# Fitting a minibinder to a resolvase helix-turn-helix protein

A methionine sits on one of the target's helices, offering a greasy foothold in a site otherwise rich in lysine and arginine. The target is a resolvase HTH domain-containing protein from Flavobacteriaceae, possibly just one domain of it, and the binder is an 88-residue helical miniprotein.

Target sequence: MSDHWKTHPNFEGLQIKADGSKIKYKGKLLNIKIHKGKTGKLMKKVSFNRSQYSVPKLILETYGEPMPEGRHYATYKDGNIENLHPDNLYWNKTHIITKERKFENDLKSSKLTKDQTYSAFVSHSKGIPISKIAENYKVSDMTVYRAIQRLKRKIENNN

Starting binder: SEAARILDDIMEAAKQKDMDDFQYNLYDLKELAGQLPNNEFAPGYLAQIQDLREKIGQADSKEELYRLMEELYEVLEEFEEAFEAAAQ

Computed backbone of the complex, before any changes:
């Protein structure tokens, strides 16, 4: 009975095993990877069609009810990420941002120095992507972008 | 700030082409903006961000992804400025 496969309603070629243990895309088994989320919690994901997708969400969309209107999260009834059986999953409206997630993001929000900001502006003007600049300074992309935009506005206002 | 954190997370999801995580953070952003008394700025930006999510998920090349990311940076920074102005 658990050997049955069902096609995901929104992704042609995506099939999910009835017990939630395996996922195929166009006949090829996908690797279910464990990703450490921003709160430190482990999350299971698969990659196909050049994107990453949440495994419990895909399972619920296939074997459960469609996601209700509004924001919902696929959640484990028993809290065990190893238990992917559709009966252990449900749509939960609440996603609470934790203290640890806030702390980690604050570290990535560190400001650039004036010299770093000028260097970032010059590099971006020469066509270097923001994401490469951010990697170099170990800050978020948005930190770099915010710094560059602030510098541009300062230059425009100075005469 | 909590808005700035959510925006950083959206940008990271875009870089990783993690469209589920993108969508979850977009829901968080919508809820956060909805808590403001003067939140009329938000639906337009949220619609633009939603549209960029779809385009980023379909990007076929690094060049297209980086171009879409440049658009996303701009919209997110504009949202942040509007959010902070409304929150004062």
């Amino acid at each position: 009975m658990s050997d049955h496969w069902k096609t995901h309603p929104n992704f042609e070629g995506l099939q999910i095993k009835a017990d939630g243990s395996k996922i195929k895309y166009k006949g090829k088994l996908l690797n279910i990877k464990i990703h450490k989320g921003k709160t430190g919690k482990l999350m299971k994901k698969v990659s196909f069609n050049r994107s990453q997708y949440s495994v419990p969400k895909l399972i619920l969309e296939t074997y459960g009810e469609p996601m209700p209107e509004g924001r919902h999260y696929a959640t484990y009834k028993d809290g065990n990420i190893e238990n992917l059986h559709p009966d252990n999953l449900y749509w939960n409206k609440t996603h609470i941002i934790t203290k640890e997630r806030k702390f980690e993001n604050d570290l990535k929000s560190s400001k650039l120095t004036k010299d770093q900001t000028y260097s970032a502006f010059v590099s971006h003007s020469k066509g270097i992507p923001i994401s490469k600049i951010a990697e170099n300074y170990k800050v978020s992309d948005m930190t770099v972008y915010r710094a560059i935009q602030r510098l541009k506005r300062k230059i425009e206002n100075n005469n | 700030s909590e808005a700035a954190r959510i925006l950083d997370d959206i940008m990271e999801a875009a870089k990783q082409k993690d469209m589920d995580d993108f969508q979850y953070n977009l829901y968080d952003l919508k809820e956060l903006a909805g808590q403001l008394p003067n939140n009329e700025f938000a639906p337009g930006y949220l619609a633009q961000i939603q549209d960029l999510r779809e385009k980023i998920g379909q990007a076929d090349s690094k060049e297209e992804l980086y171009r879409l990311m440049e658009e996303l940076y701009e919209v997110l920074e504009e949202f942040e400025e509007a959010f902070e102005a409304a929150a004062q």

Every structure and outcome here comes from a prediction model, and none has been checked by experiment.

That methionine is target Met142, and the binder's first and fourth helices meet over it. Every swap is in the binder, and each design is compared with the baseline, the best design up to that point.

## A4Q/K15L/D18I/Y27E

Binder Ala4 grazes target Arg146, and Lys15 lies against target Ser131 and Asp141, forming a salt bridge with the latter. Asp18 pairs with target Lys45, while Tyr27 rests on target Met67 and Arg71.

This design is far less likely to bind, by the model, and is dropped. It has no reliable pose. Removing the charges behind those salt bridges is a plausible cause, though the swaps cannot be separated.

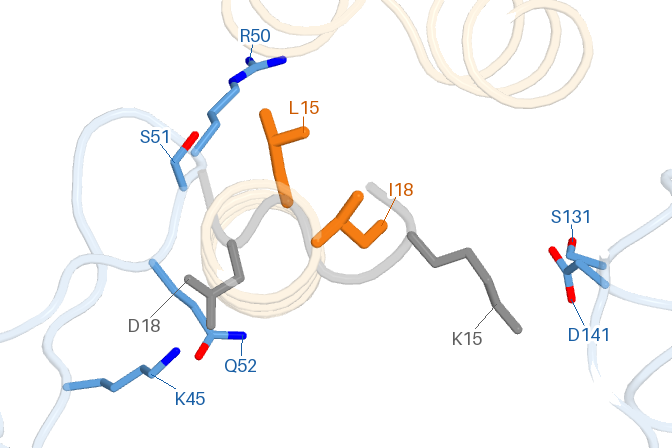
K15L/D18I near target Lys45, Ser131 and Asp141, with old side chains gray, new ones orange and target residues blue. In every panel, a dashed line is a polar contact in that particular model; the text follows the consensus of the predictions, so the two can differ.

## L7Q/E74L

Binder Leu7 only brushes target Met142, and Glu74 only brushes target Tyr145. The pair ranks far lower, so the baseline stays. The model cannot place the binder confidently, and such faint original contacts do not explain why.

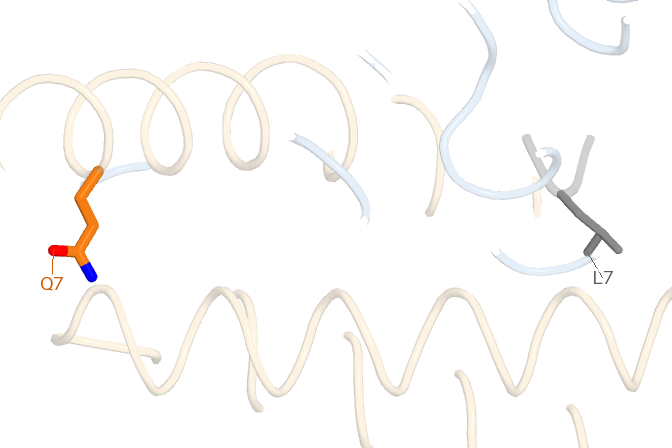
Close-up of L7Q, with no target residue near enough to draw.

## Y27F

Binder Tyr27, on the second helix, lies against target Met67 and Arg71, and this swap removes its hydroxyl. The ranking hardly moves, and tyrosine stays. Phe27 keeps Met67 but loses Arg71, suggesting that the hydroxyl adds little.

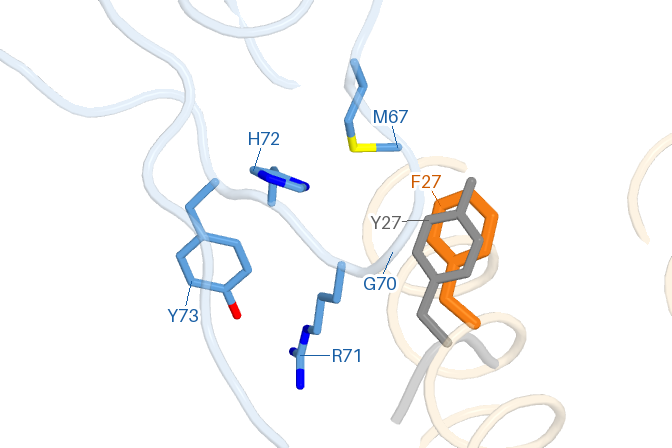
Y27F beside target Met67, Arg71 and Tyr73.

## D18E

Binder Asp18, in the loop after the first helix, forms a salt bridge with target Lys45. Glutamate keeps the charge and adds one methylene.

Predicted binding is far worse, with no trustworthy pose, and the swap is discarded. Charge alone is evidently not enough. The loop may need aspartate's shorter reach or its particular backbone preferences.

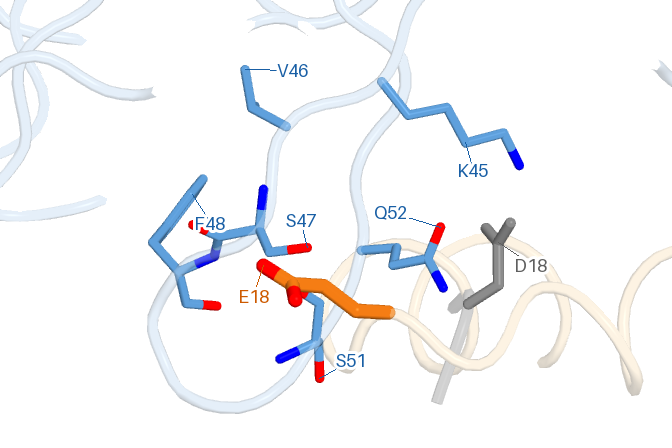
D18E with target Lys45, Ser51 and Gln52.

## R5Q/K15E

Binder Arg5 sits near the like charge of target Lys102, while Lys15 pairs with target Asp141 and touches Ser131.

The modelled interface deteriorates sharply, leaving no dependable pose, and neither swap is kept. Glu15 would face another acid, which makes repulsion a reasonable suspect, but R5Q may contribute too.

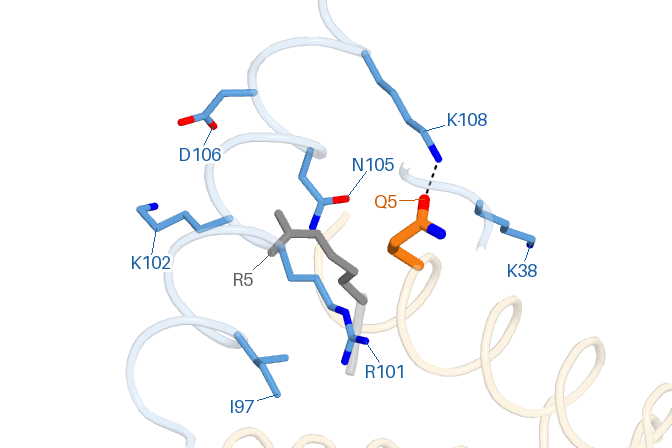
R5Q near target Arg101, Lys102 and Asn105.

## E74P

Binder Glu74, in the fourth helix, makes only glancing contact with target Tyr145. The design is predicted to bind far better and becomes the baseline.

Pro74 settles against Tyr145. Nearby, binder Lys15 trades packing on target Ser131 for a hydrogen bond, and binder Tyr66 gains contact with target Ser131 and Lys132. Proline usually strains a helix, but here its compact ring may suit the aromatic face or usefully adjust the helix. Leucine at this position, tried alongside L7Q, brought no such gain.

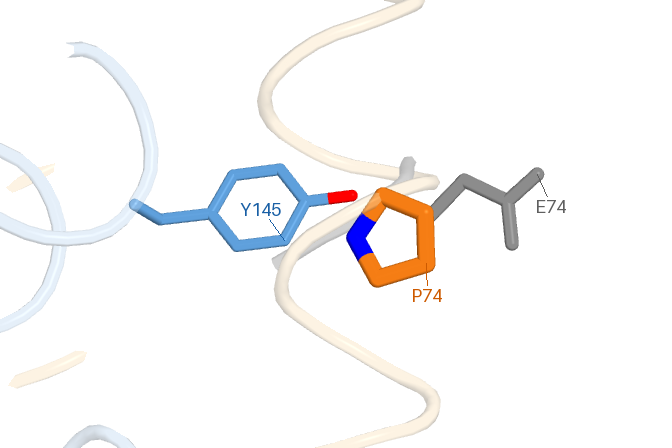
E74P against target Tyr145.

## E77F/A82S

Binder Glu77 lies along target Tyr145 and Gln149 and pairs with Arg153. Ala82 has no consistent partner. Together the swaps rank higher, and both join the baseline.

Phe77 gives up the salt bridge but spreads across target Tyr145, Arg146, Gln149 and Arg153, while Ser82 stays clear. The ring probably covers the tyrosine and the hydrocarbon stems of its neighbours well, although a contribution from serine cannot be excluded.

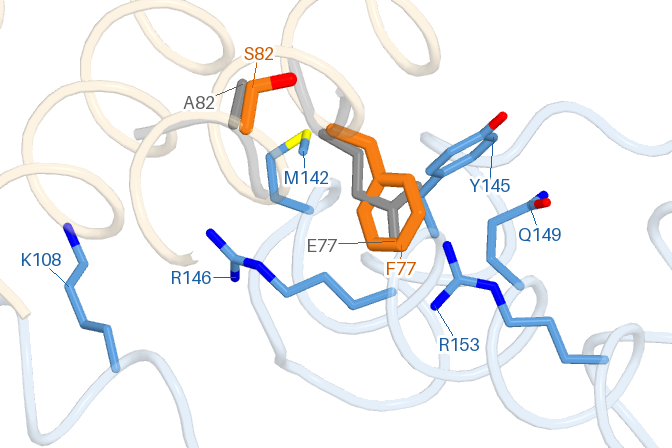
E77F/A82S with target Tyr145, Arg146, Gln149 and Arg153.

## F77L

Binder Phe77 covers target Tyr145, Arg146, Gln149 and Arg153. With leucine, predicted binding is about the same, so phenylalanine remains. Leu77 retains only Tyr145 and Gln149, implying that neither an aromatic ring nor its reach to the arginines is essential.

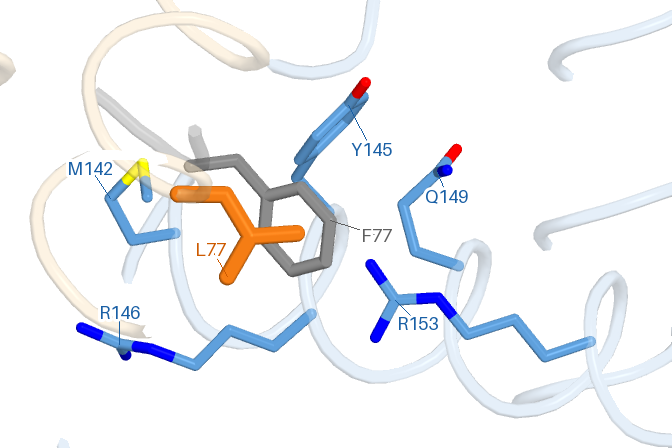
F77L beside target Tyr145, Arg146, Gln149 and Arg153.

## R5K/Y27D

Binder Arg5 now touches target Lys102 and Asn105, and Tyr27 rests on target Arg71. The design ranks level with the baseline and is not adopted.

Lys5 finds a salt bridge with target Asp106, and Asp27 still touches Arg71, but binder Asp20 loses its hydrogen bond to the backbone of target Ser54. Both positions seem tolerant, unless gains and losses cancel.

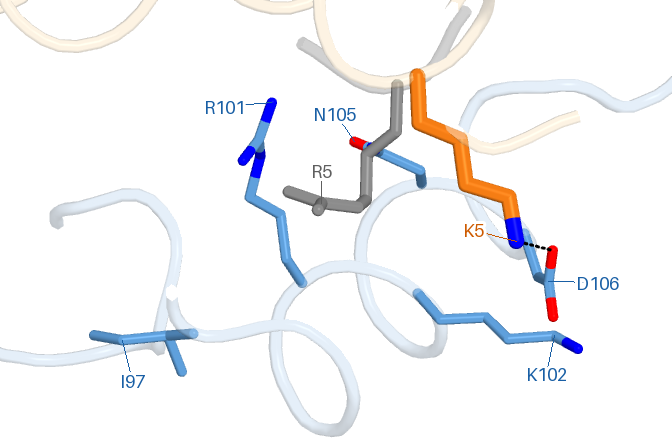
R5K among target Lys102, Asn105 and Asp106.

## R5E/D9L/D18G/E80D

Binder Arg5 lies against target Lys102 and Asn105. The three acids all form salt bridges to the target: Asp9 with Lys38 and Arg101, Asp18 with Lys45, and Glu80 with Arg146.

By the model, binding becomes much less likely, and the set is rejected. The binder takes a different pose, in which Glu5, Leu9 and Gly18 have no steady partners and Asp80 just grazes Arg146. Given the D18E result, losing Asp18 is a likely contributor.

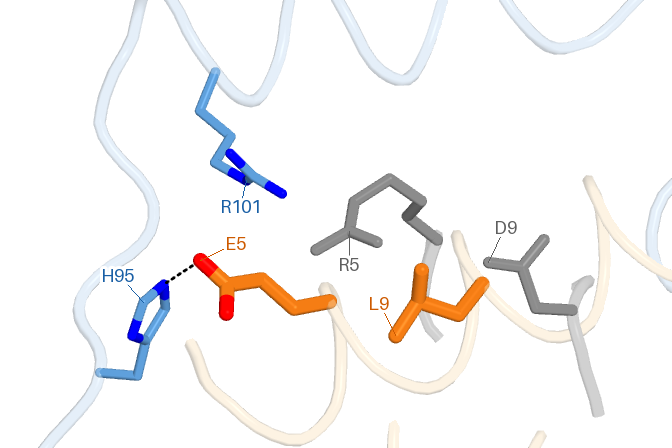
R5E/D9L with target His95 and Arg101.

## D9E

Binder Asp9 bridges target Lys38 and Arg101. Lengthening it leaves the modelled interface about as good, and the baseline holds. Glu9 pairs with Arg101 alone, so the Lys38 bridge appears dispensable.

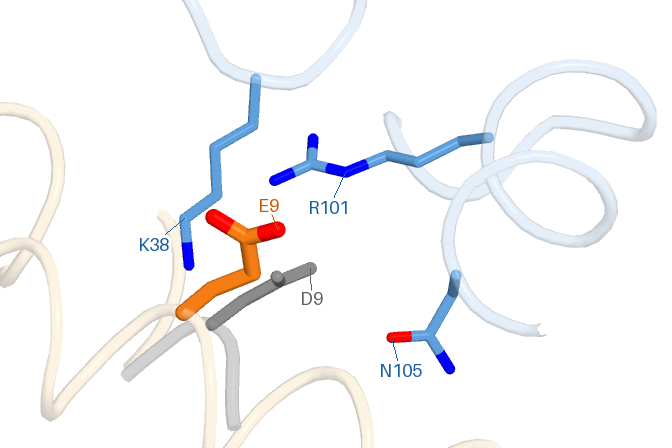
D9E near target Lys38, Arg101 and Asn105.

## M11H/K17T/D28Q/A59Y

Binder Met11 sits on target Asp141 and Met142. Lys17 lies against target Arg50 and hydrogen-bonds to the backbones of Arg50 and Gln52. Asp28 pairs with target Arg71, and Ala59 skims target Arg50.

This combination ranks much lower and is set aside. The pose shifts: His11 keeps its partners, but Thr17 and Tyr59 make no lasting contact, Gln28 scarcely reaches Arg71, and binder Asp9 loses its salt bridges. Releasing the loop from the target's strand may matter, but no swap is isolated.

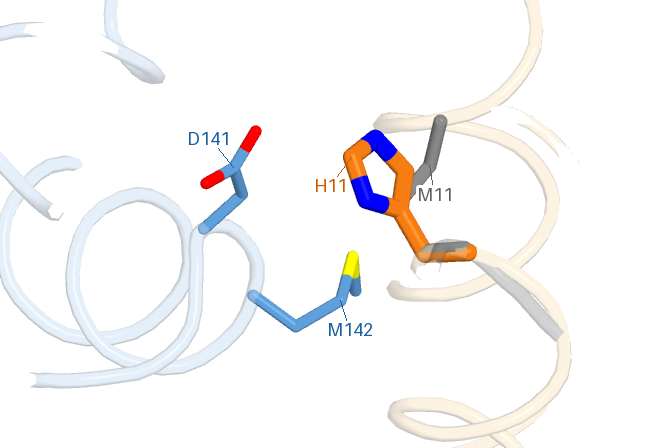
M11H over target Asp141 and Met142.

## D9Q

Binder Asp9 pairs with target Lys38 and Arg101, and glutamine removes its charge. The design is about as likely to bind, by the model, and Asp9 stays. Gln9 has no stable contact, a reminder that a modelled salt bridge can contribute very little.

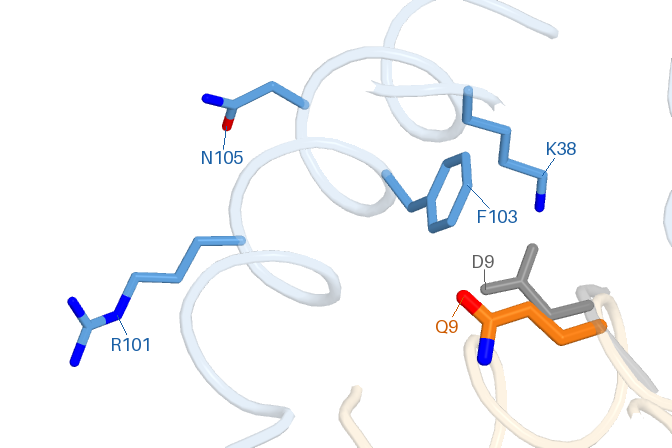
D9Q near target Lys38, Arg101 and Asn105.

## D18W/E81Y

Binder Asp18 pairs with target Lys45, and Glu81 with target Arg153. Predicted binding falls steeply, so the baseline is unchanged.

In a different pose, Trp18 merely brushes target Asp141, and Tyr81 has no steady partner. This fits a need for aspartate in the loop, though losing Glu81 could also hurt.

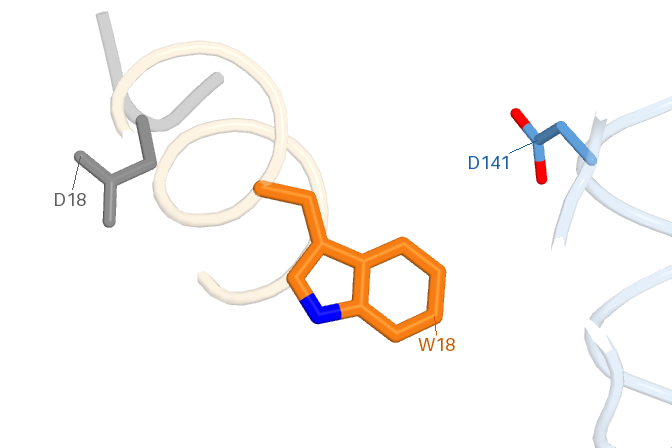
D18W near target Asp141.

## L7S/M11V/N25S/M69L

Binder Met11 rests on target Asp141 and Met142. The others touch the target lightly: Leu7 at Met142, Asn25 at Arg101, and Met69 at Ser131 and Asp141. The modelled interface improves, and all four swaps enter the baseline.

Val11 keeps its partners, Ser7 and Leu69 remain marginal, and Ser25 is out of steady contact. Binder Asp8 gains a hydrogen bond to target Ser140, while binder Lys15 and Tyr66 settle against target Asp141 and Pro129, respectively. Binder Tyr73 loses a hydrogen bond to the backbone of target Ser131. Smaller side chains may let the helices seat more closely, but the credit belongs to the group.

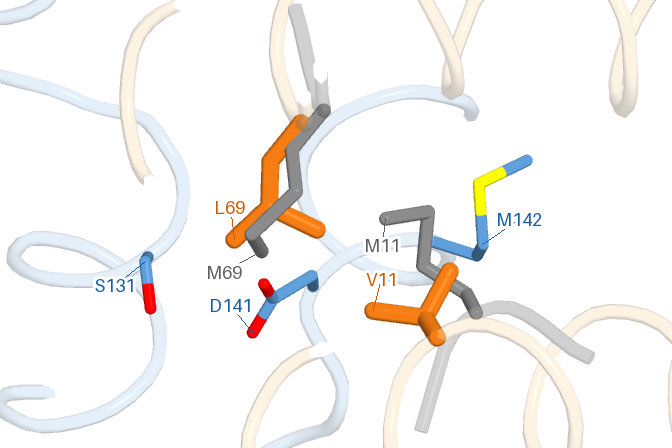
M11V/M69L with target Ser131, Asp141 and Met142.

## D9E/F77R

Binder Asp9 bridges target Lys38 and Arg101, while Phe77 spans target Tyr145, Arg146, Gln149 and Arg153. The ranking is essentially unchanged, and neither swap is kept.

Glu9 only skims Lys38. Arg77 lies along Tyr145, Arg146 and Gln149 and hydrogen-bonds to Gln149, perhaps offsetting repulsion from the target's arginines.

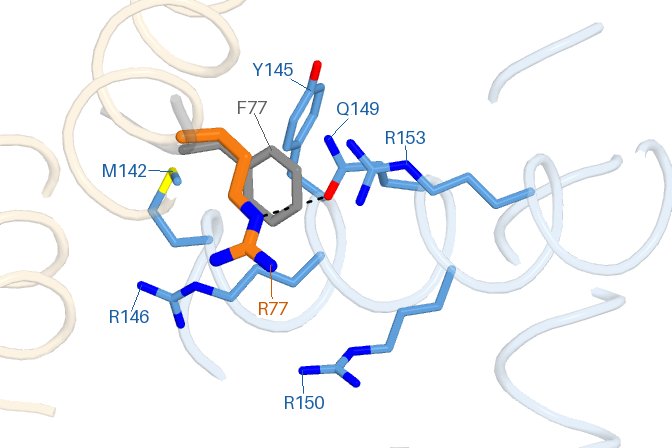
F77R among target Tyr145, Arg146, Gln149 and Arg153.

## The resulting design

The best design carries L7S/M11V/N25S/M69L/E74P/E77F/A82S. It is predicted to bind far better than the start, with a confidently modelled interface.

Final binder: SEAARISDDIVEAAKQKDMDDFQYSLYDLKELAGQLPNNEFAPGYLAQIQDLREKIGQADSKEELYRLLEELYPVLFEFEESFEAAAQ

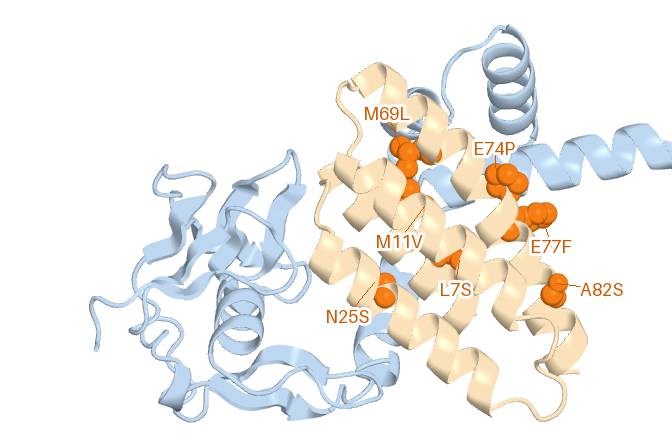
The final complex, with the target pale blue, the binder pale orange and side chains that differ from the start as orange spheres.

## What the target wants

The predictions favor close packing on the target helix bearing Met142 and Tyr145. Binder Val11, Tyr73 and Leu76 cover the methionine, while Tyr73, Pro74 and Phe77 cover the tyrosine. Proline at 74 has the clearest individual support, and position 77 also accepts leucine or arginine.

Around this patch, they favor complementary charges. Binder Asp18 at target Lys45 is the most sensitive, with even glutamate poorly tolerated. Binder Lys15 at target Asp141 and Lys17 along target Arg50 and Gln52 look worth keeping, though neither is changed alone. Binder Asp8, Asp20, Asp28, Asp60, Glu80 and Glu81 also meet basic target residues, but their individual value is untested.

Binder positions 9 and 27 appear forgiving. The model argues mainly against replacing Asp18, putting an acid opposite target Asp141, or removing several charge pairs at once.